# Nanobody variants against an FHA domain-containing protein

The target was an FHA domain-containing protein from Alphaproteobacteria.

Target sequence: MGLSRIVLRLARNPGYPQGDDRRGYVIVAPLGHDGKIDVEQWRRHRELCTVIRFDPDPDMRADGVLTHRGSHWRFHYDEAHEGPDEGGYHLQDHVFRPGEYVTINDHGVTSLTFIVSEVTRYRPPPT

Starting nanobody sequence: QVQLVESGGGLVQPGGSLRLSCAASGFTFSSYSMTWVRQAPGKGPEWIATIFTADFILYDDSTKGRFTISRDNAKNTLYLQMTSLKPEDTALYYCAKFYRRGYYVGLLDPKYRGPGTQVTVSS

Here is the predicted structure of the unmutated complex.
């Protein structure tokens, strides 16, 4: 089973003319040969497919799981089901290679664009 | 329920070193990001470092290079190695289970932290 560790960093957006490398996401997910998330492998290994939001503000940090509902991928952070999940809108259509762009809905308020900065093989620790 | 117990604090001279430990139970430790936070008397909580899952670590700039966060998932233990300690590092140090809050809940939610261990840096 092949999991990838994907790092997304905030690209240029209104209010961030140079982007911001201190803001972004770390996603663990199975990628197919085409660089897209493999839904069938995700379904088999959901507990290993994690997402981390990182930010200079500690209150804006989160960790959780990558989920798939309907035709969309989402980042689910709330174990107690409080607050909204973030949506990686048509994330299944994105190719995760360094230099590619991904749009993510931030806190249910705005959509921001991130750049894929790293993709590496990931071996999760034993449970 | 989440239980976290910090230890390893004490009195140390400036320039000294301490290693803090945090024993965790009541949750699957390896599945969660973990954080060290400190609070000096009369000040608000100050984030120090987070060790995320997926081998990702963040440090606050003021302690970067002097403090090292690590974890041992087999022992359900989080660590903070502190070196080159200064009097301004004097504080009560807490470990915390990281939780999803995309909003303004503070760093020291009692449901997700331990009681703390005191570090005092003084001549």
């Amino acid at each position: 089973m092949g999991l990838s560790r994907i790092v997304l960093r905030l690209a240029r957006n209104p209010g961030y003319p140079q982007g911001d490398d201190r803001r972004g996401y770390v996603i663990v997910a199975p990628l197919g040969h085409d660089g897209k998330i493999d839904v069938e492998q995700w379904r088999r290994h959901r507990e290993l497919c994690t997402v981390i939001r990182f930010d200079p503000d500690p209150d804006m940090r989160a960790d959780g799981v990558l989920t798939h509902r309907g035709s969309h991928w989402r980042f689910h952070y709330d174990e107690a089901h409080e607050g909204p999940d973030e949506g990686g809108y048509h994330l299944q259509d994105h190719v995760f290679r360094p230099g590619e762009y991904v749009t993510i809905n931030d806190h249910g308020v705005t959509s921001l664009t991130f750049i894929v900065s790293e993709v590496t093989r990931y071996r999760p620790p034993p449970t | 329920q989440v239980q976290l117990v910090e230890s390893g604090g004490g009195l140390v001279q400036p320039g000294g070193s301490l290693r803090l430990s945090c024993a965790a139970s009541g949750f699957t430790f390896s599945s969660y990001s973990m954080t060290w936070v400190r609070q000096a008397p009369g000040k608000g909580p100050e984030w120090i470092a987070t060790i995320f899952t997926a081998d990702f670590i963040l440090y606050d700039d003021s302690t970067k290079g002097r403090f090292t966060i690590s974890r041992d998932n087999a022992k359900n233990t989080l660590y903070l190695q502190m070196t080159s300690l200064k009097p301004e590092d004097t504080a009560l140090y807490y470990c915390a289970k990281f939780y999803r809050r995309g909003y303004y809940v503070g760093l020291l939610d009692p449901k997700y932290r331990g009681p703390g261990t005191q570090v005092t840096v003084s001549s």

Every structure and binding effect described here was predicted by computation rather than measured.

## 1. F52->E

The binder bearing F52->E, in CDR2, was predicted to stick to the target far worse than the starting design, which remained the incumbent, or best design so far. F52 had rested against the target's I52 and R61, whereas the variant could not be placed reliably. Although glutamate can pair with arginine, it was probably a poor substitute for a ring covering nonpolar surface.

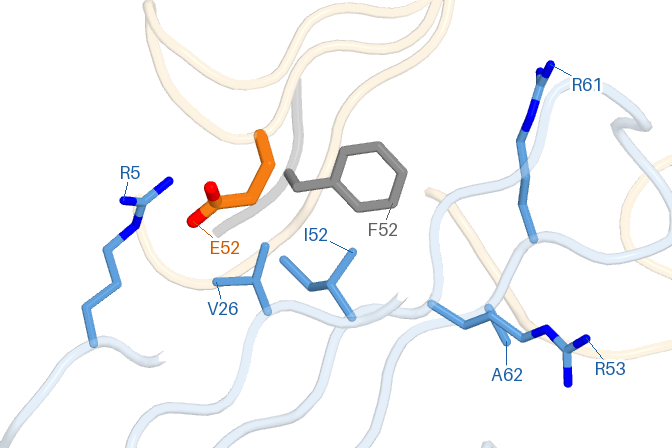
F52->E, with the old side chain in gray, the new one in orange, and target residues including I52 and R61 in blue. These views use one predicted model apiece and draw its polar contacts as dashes; the text follows the consensus of the predictions, so the two can differ.

## 2. A54->Y and Y103->H

The variant with A54->Y in CDR2 and Y103->H in CDR3 was expected to bind far less avidly than the incumbent. A54 had hydrogen-bonded through its backbone to target R5 and nestled against target Y122, while Y103 only grazed target D59. No dependable binding arrangement emerged. Crowding by the much larger tyrosine at position 54 was plausible, though this step could not separate the changes.

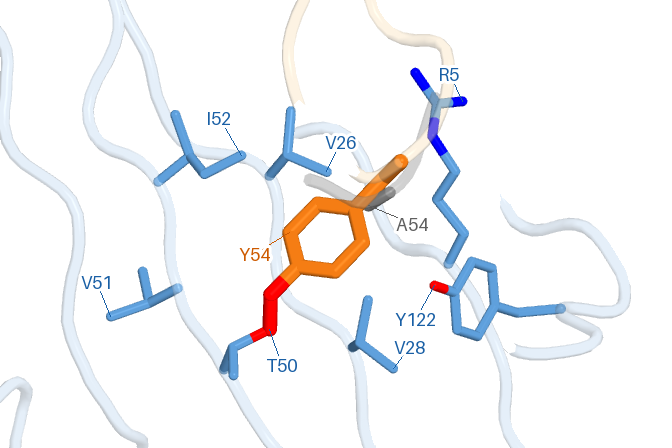
A54->Y among target residues including R5, V28 and Y122.

## 3. D55->G and R100->K

Together, D55->G in CDR2 and R100->K in CDR3 appeared to impair predicted binding relative to the incumbent. D55 had made only glancing contact with target R5 and Y122, as had R100 with target D63, Y77 and D78. The variant's position on the target was uncertain. Glycine loosens a backbone and lysine offers fewer hydrogen bonds than arginine, but such faint contacts did not explain the loss.

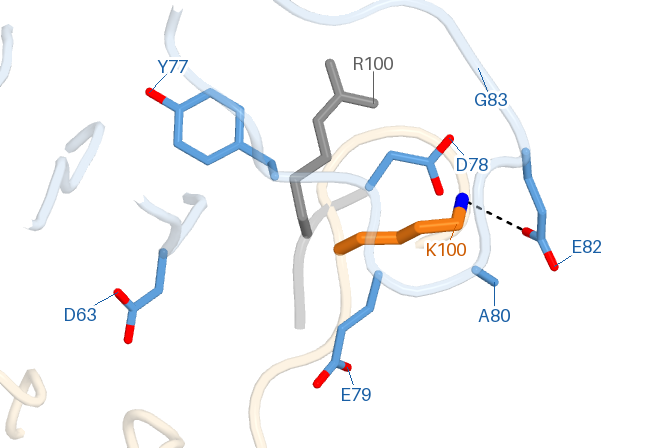
R100->K with target residues including D63, Y77 and D78.

## 4. S30->M and F52->I

With S30->M in CDR1 and F52->I in CDR2, the binder was computed to hold the target far more weakly than the incumbent. S30 had merely brushed target P126, while F52 lay against target I52 and R61. No trustworthy complex was obtained. Isoleucine is hydrophobic but branched, so position 52 may have needed a flat ring in particular, although the methionine could also have contributed.

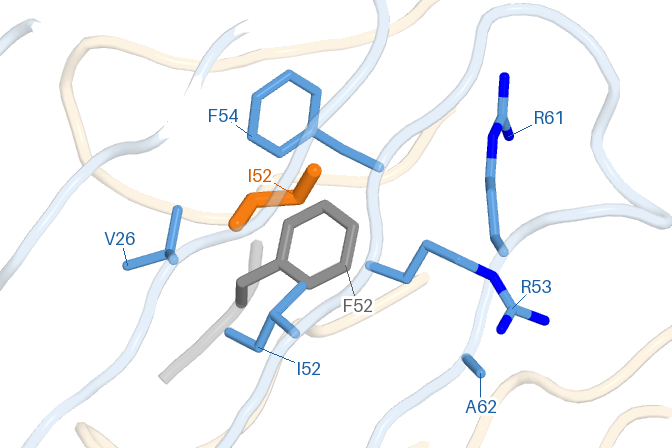
F52->I with target residues including I52, F54 and R61.

## 5. Y32->R

The Y32->R variant, altered in CDR1, was predicted to bind far more avidly than the incumbent and took its place. The tyrosine's hydrogen bond to target E79 became a salt bridge. The binder also shifted, gaining hydrogen bonds from the A54 backbone to target Y122 and from R100 to the backbone of target R61. Pairing a positive side chain with this acidic loop probably drove the gain, perhaps helped by the new seating.

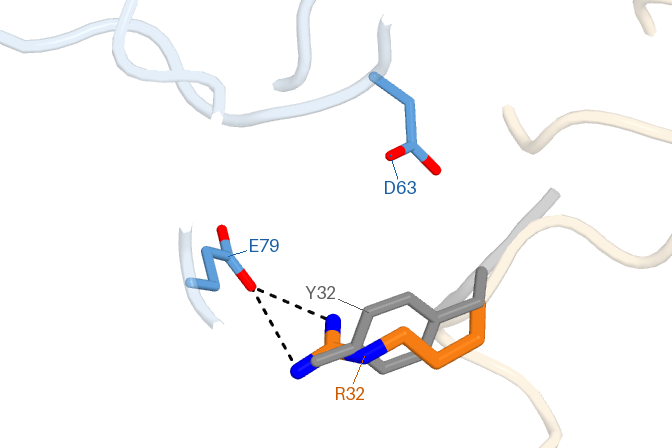
Y32->R with target D63 and E79.

## 6. Y104->R

Y104->R, in CDR3, improved modelled binding over the incumbent and was carried forward alongside R32. The tyrosine had made no lasting contact, whereas arginine lay along target D59 and formed a salt bridge with it. Nearby, Y103 settled against target P84, and the V105 backbone hydrogen-bonded to D59. Engaging this carboxylate may have helped anchor the surrounding stretch of CDR3.

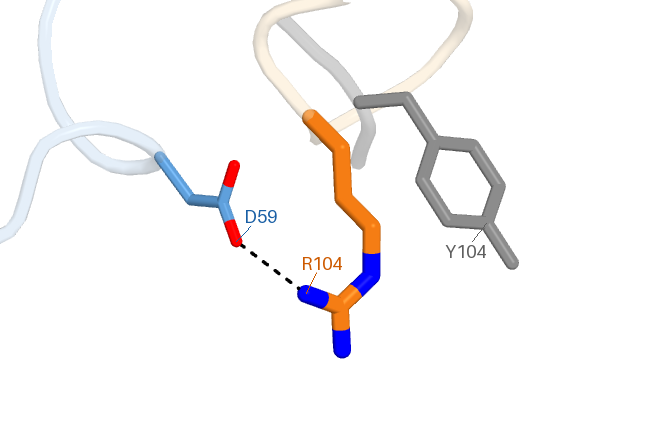
Y104->R with target D59.

## 7. Y103->W

The binder carrying Y103->W in CDR3 was predicted to stick less well than the incumbent. Tyrosine had leaned on target P84, but tryptophan met target P58 instead. Binder V105 lost its own contact with P58, and R100 lost hydrogen bonds to the target backbone at D59 and R61. The bulkier ring may have pushed its loop neighbours out of position.

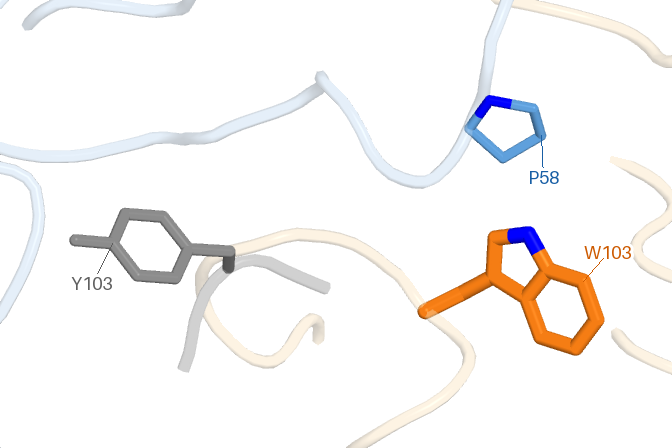
Y103->W with target P58, the old binder superimposed on the new pose.

## 8. F98->K and Y103->F

The variant combining F98->K and Y103->F in CDR3 was expected to bind much less avidly than the incumbent. F98 had covered target R61, A62 and D63, but lysine scarcely reached A62 and D63. The ring at 103 moved from target P84 to P58. The binder shifted, and R100 lost its hydrogen bonds to the target backbone, though it also escaped the like charge of target R53. Losing the broad face of F98 was a plausible cause, but neither change was tested alone.

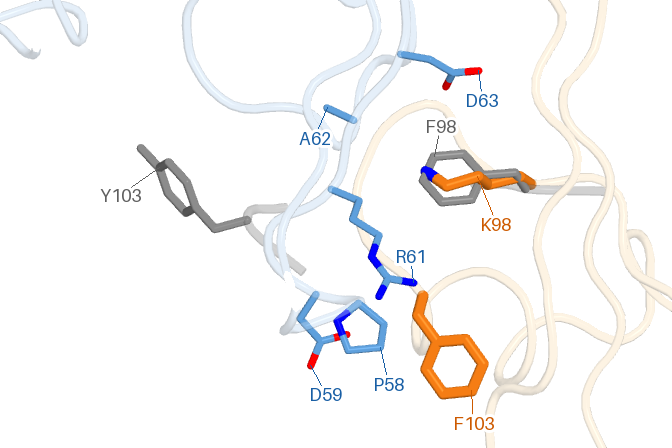
F98->K and Y103->F with target P58, D59, R61, A62 and D63, the old binder overlaid on the new pose.

## 9. T53->Q

T53->Q, in CDR2, appeared to weaken computed binding compared with the incumbent. Threonine had lightly touched target T50 and I52. Glutamine made fuller contact with T50, but the D55 backbone lost its hydrogen bond to target R5, and V105 came away from target R61. Accommodating the longer side chain may have cost more than its contact repaid.

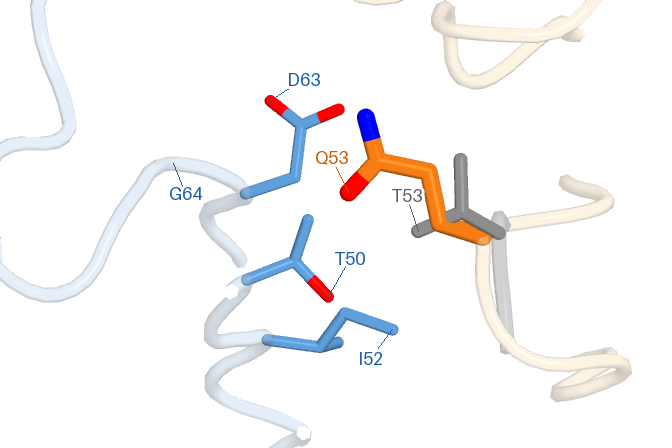
T53->Q with target T50, I52, D63 and G64.

## 10. T53->Y

Bearing T53->Y at the same CDR2 position, the binder was predicted to stick far worse than the incumbent. Tyrosine also pressed against target T50, which threonine had only skimmed, and again the bond from D55 to target R5 disappeared. This time R104 also lost its contact and salt bridge with target D59. Both replacements suggested limited room here, with the larger causing more disruption.

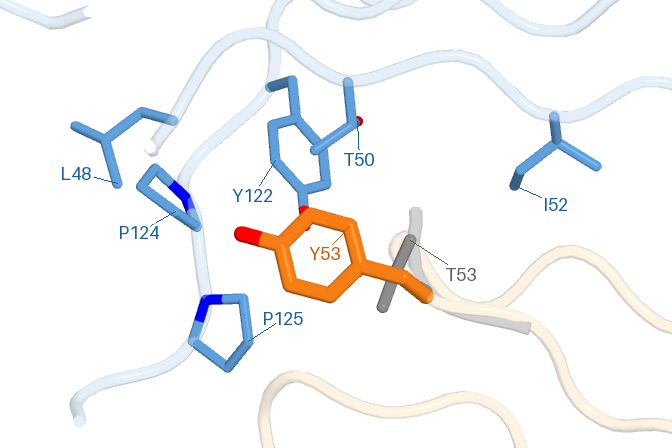
T53->Y with target residues including T50, I52 and Y122.

## 11. A54->Y

The variant with A54->Y alone, in CDR2, was expected to bind far less avidly than the incumbent. Alanine had sat against target Y122, its backbone hydrogen-bonded to target R5 and Y122. With tyrosine, no convincing placement was found. A backbone held so close probably left no space for a large ring, a reading that also fitted step 2.

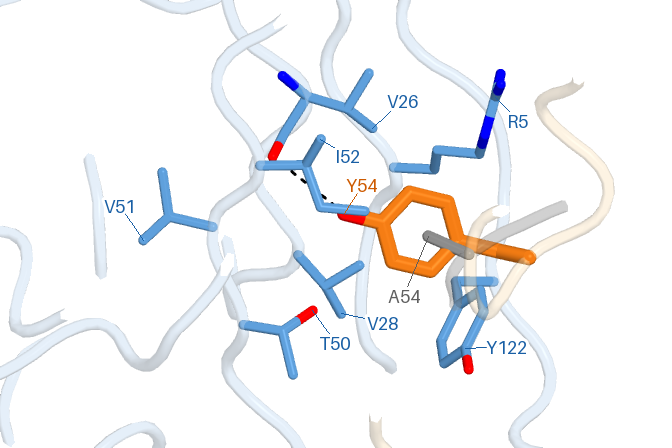
A54->Y with target residues including R5, V26 and Y122.

## 12. A54->E

A54->E, in CDR2, greatly impaired predicted binding relative to the incumbent. Alanine's close fit against target R5 and Y122 gave way to a complex too uncertain to interpret. The nearby positive charge of R5 evidently did not rescue the glutamate. Since aromatic and acidic replacements both fared badly, size seemed the simplest shared explanation.

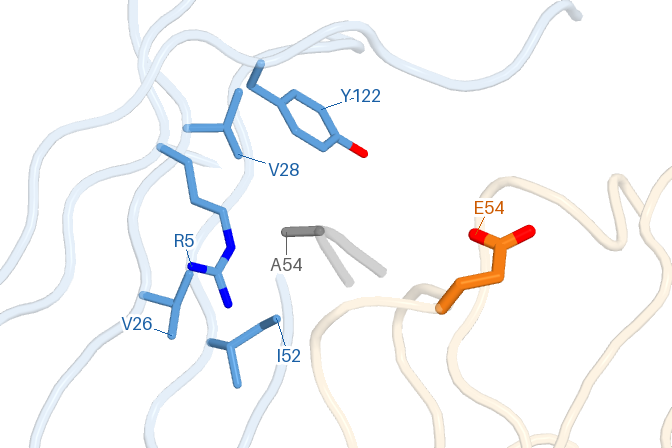
A54->E with target residues including R5 and Y122, the variant superimposed on the earlier design's pose.

## 13. R104->Y and V105->K

The binder with R104->Y and V105->K in CDR3 was computed to hold the target less well than the incumbent. Restoring tyrosine removed the salt bridge to target D59, leaving faint contact with target P58 and D59. Valine had touched target P58, D59 and R61 and made a backbone hydrogen bond to D59, whereas lysine found no stable partner. R100's bonds to the target backbone and Y103's contact with target P84 also went. Reversing step 6 probably contributed, but the lysine's share was unknown.

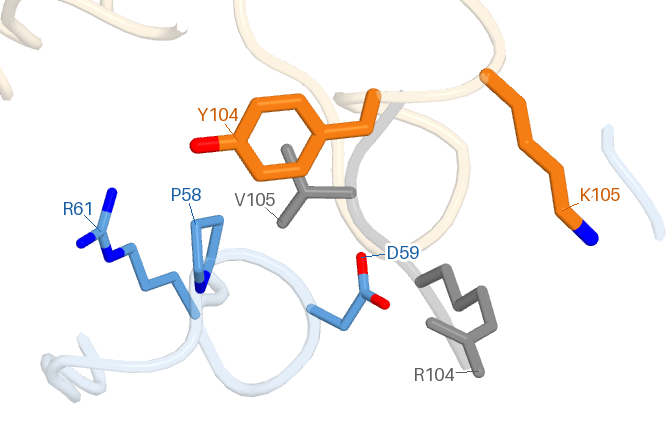
R104->Y and V105->K with target P58, D59 and R61, the old binder overlaid on the new pose.

## 14. Y103->G and G106->I

The variant pairing Y103->G with G106->I in CDR3 was predicted to bind more avidly than the incumbent, and both changes were kept. Glycine gave up the tyrosine's contact with target P84 and only grazed target D59. Position 106 had no persistent contact before or after, and V105 lost contact with target P58 and R61. The contacts therefore did not explain the gain. Relocating a flexible glycine might have eased the loop's shape, but neither change could be credited alone.

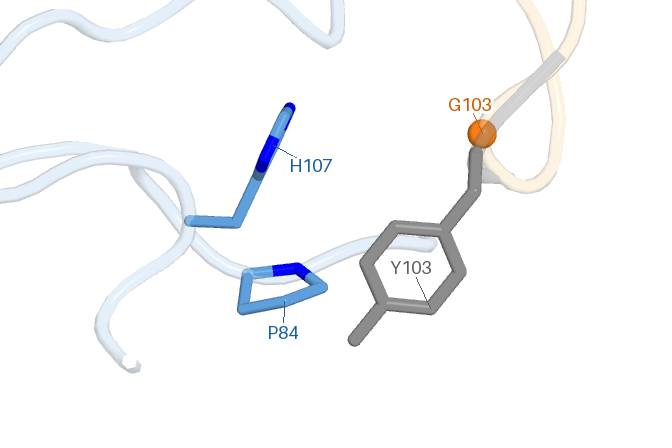
Y103->G with target P84 and H107.

## 15. L58->P

L58->P, in CDR2, appeared to reduce modelled binding sharply compared with the new incumbent. Leucine had lain against target R61, whereas proline met target F54. The binder shifted, bringing its framework residue W47 against target P58 and its F52 against target R61. Proline restricts the backbone and lacks an amide hydrogen, so it may have distorted the end of CDR2 in a way the added contacts could not offset.

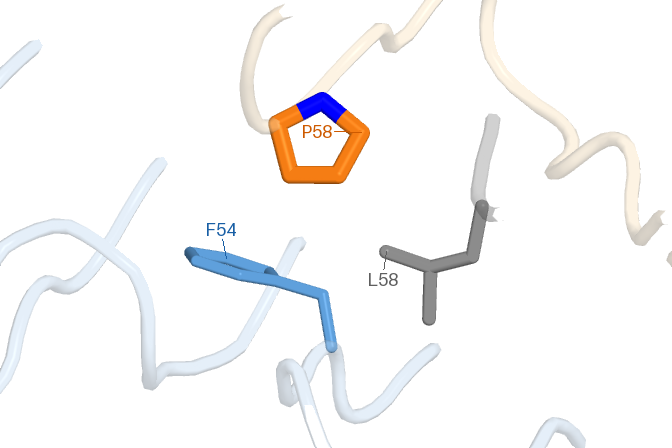
L58->P with target F54, the old binder superimposed on the new pose.

## 16. F56->W and V105->I

The binder bearing F56->W in CDR2 and V105->I in CDR3 was expected to stick worse than the incumbent. F56 had occupied a hydrophobic patch formed by target V26, I52 and F54. Tryptophan kept V26 and F54 and reached target R5 and V7, but left I52. Isoleucine traded valine's contact and backbone hydrogen bond with target D59 for contact with target P58 and R61. Binder D55 also lost its backbone bond to R5. Either enlargement may have disturbed a close fit.

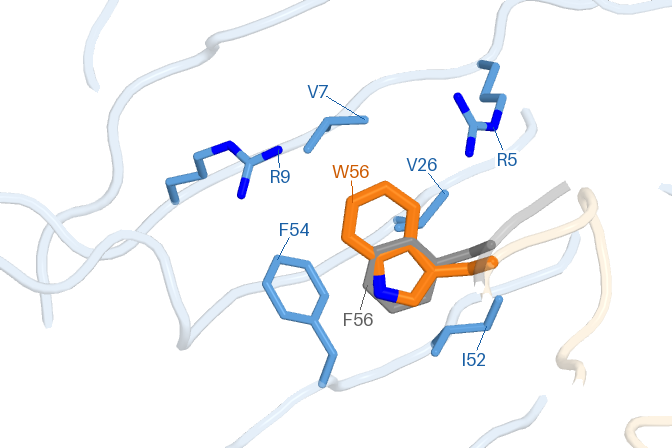
F56->W with target residues including R5, V7, V26, I52 and F54.

## 17. S33->G and R100->G

The variant with S33->G in CDR1 and R100->G in CDR3 was predicted to bind less avidly than the incumbent. Position 33 still hydrogen-bonded to target D63, now through its backbone. R100, although near the positive target R53, had bonded to the backbone of target R61 and rested on A62, while glycine only skimmed target A62, D63 and Y77. As the binder shifted, its R32 formed a salt bridge with D63 and its F52 met that same residue, but S30 left target P125. Lost packing or added flexibility may have outweighed the gains.

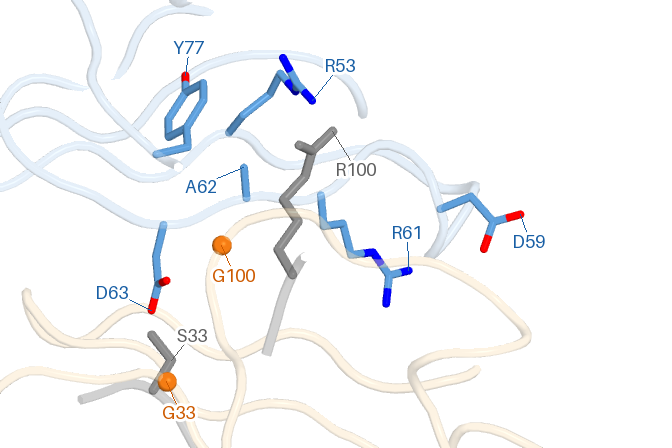
S33->G and R100->G with target residues including R53, R61, A62 and D63, the old binder overlaid on the new pose.

## 18. R100->K and V105->K

R100->K and V105->K, both in CDR3, together severely impaired computed binding relative to the incumbent. K100 lay against target Y77, giving up arginine's hold on target R61 and A62. K105 made no consistent contact where valine had engaged target D59, and binder S30 parted from target P125. Positive charge alone seemed insufficient without the right shape and hydrogen bonds, though the effects of the lysines could not be separated.

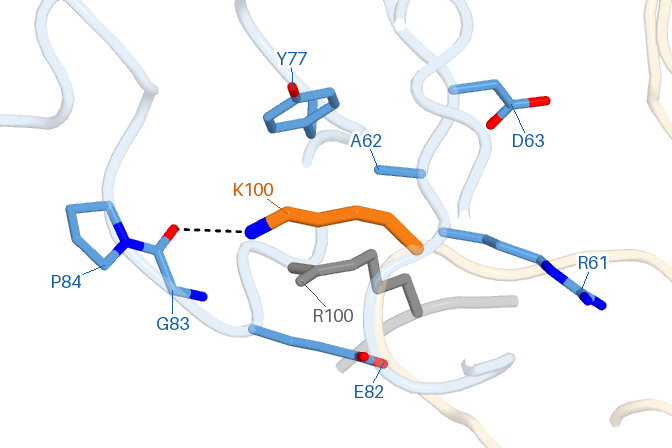
R100->K with target residues including R61, A62 and Y77.

## The best design and what the target wants

The best design came from step 14 and carried Y32->R, Y103->G, Y104->R and G106->I. It was predicted to bind far better than the start, and its interface was modelled with confidence.

Final sequence: QVQLVESGGGLVQPGGSLRLSCAASGFTFSSRSMTWVRQAPGKGPEWIATIFTADFILYDDSTKGRFTISRDNAKNTLYLQMTSLKPEDTALYYCAKFYRRGGRVILLDPKYRGPGTQVTVSS

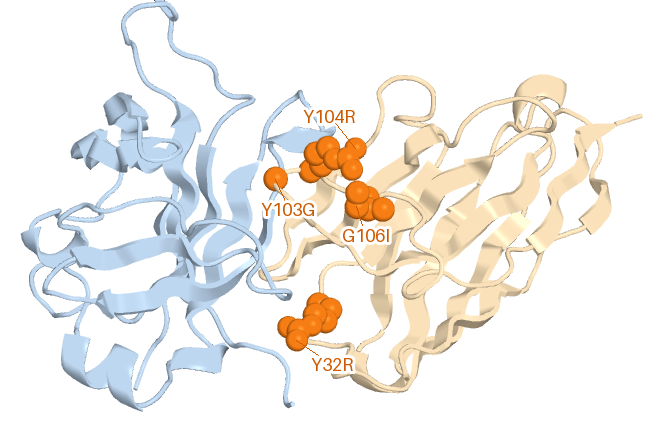
The whole final complex, with the target in pale blue, the binder in pale orange and side chains that differ from the start as orange spheres.

The predictions favored arginines facing the target's acidic residues. The clearest case was binder R32 opposite target E79. R104 helped when introduced opposite target D59, although that salt bridge was not among the final design's contacts. Binder R101 paired with target E82, and S33 hydrogen-bonded to target D63, but neither was tested alone.

Against the target's strands and neighbouring R61, the favored designs kept hydrophobic side chains: F52 on target I52, F56 on target V26, I52 and F54, L58 on R61, and F98 across target R61 to D63. They also kept small residues at binder positions 53 and 54, where the CDR2 backbone approached target R5. In CDR3, they retained R100 bonded to the target backbone and V105 against D59, while G103 and I106 were favored as a pair.

The predictions argued against glutamate at binder position 52, larger residues at 53 or 54, proline at 58 and tryptophan at 103. Lysine at 98, 100 or 105 was also disfavored, though only ever tested alongside another change. New contacts often failed to pay off when existing hydrogen bonds were lost with them.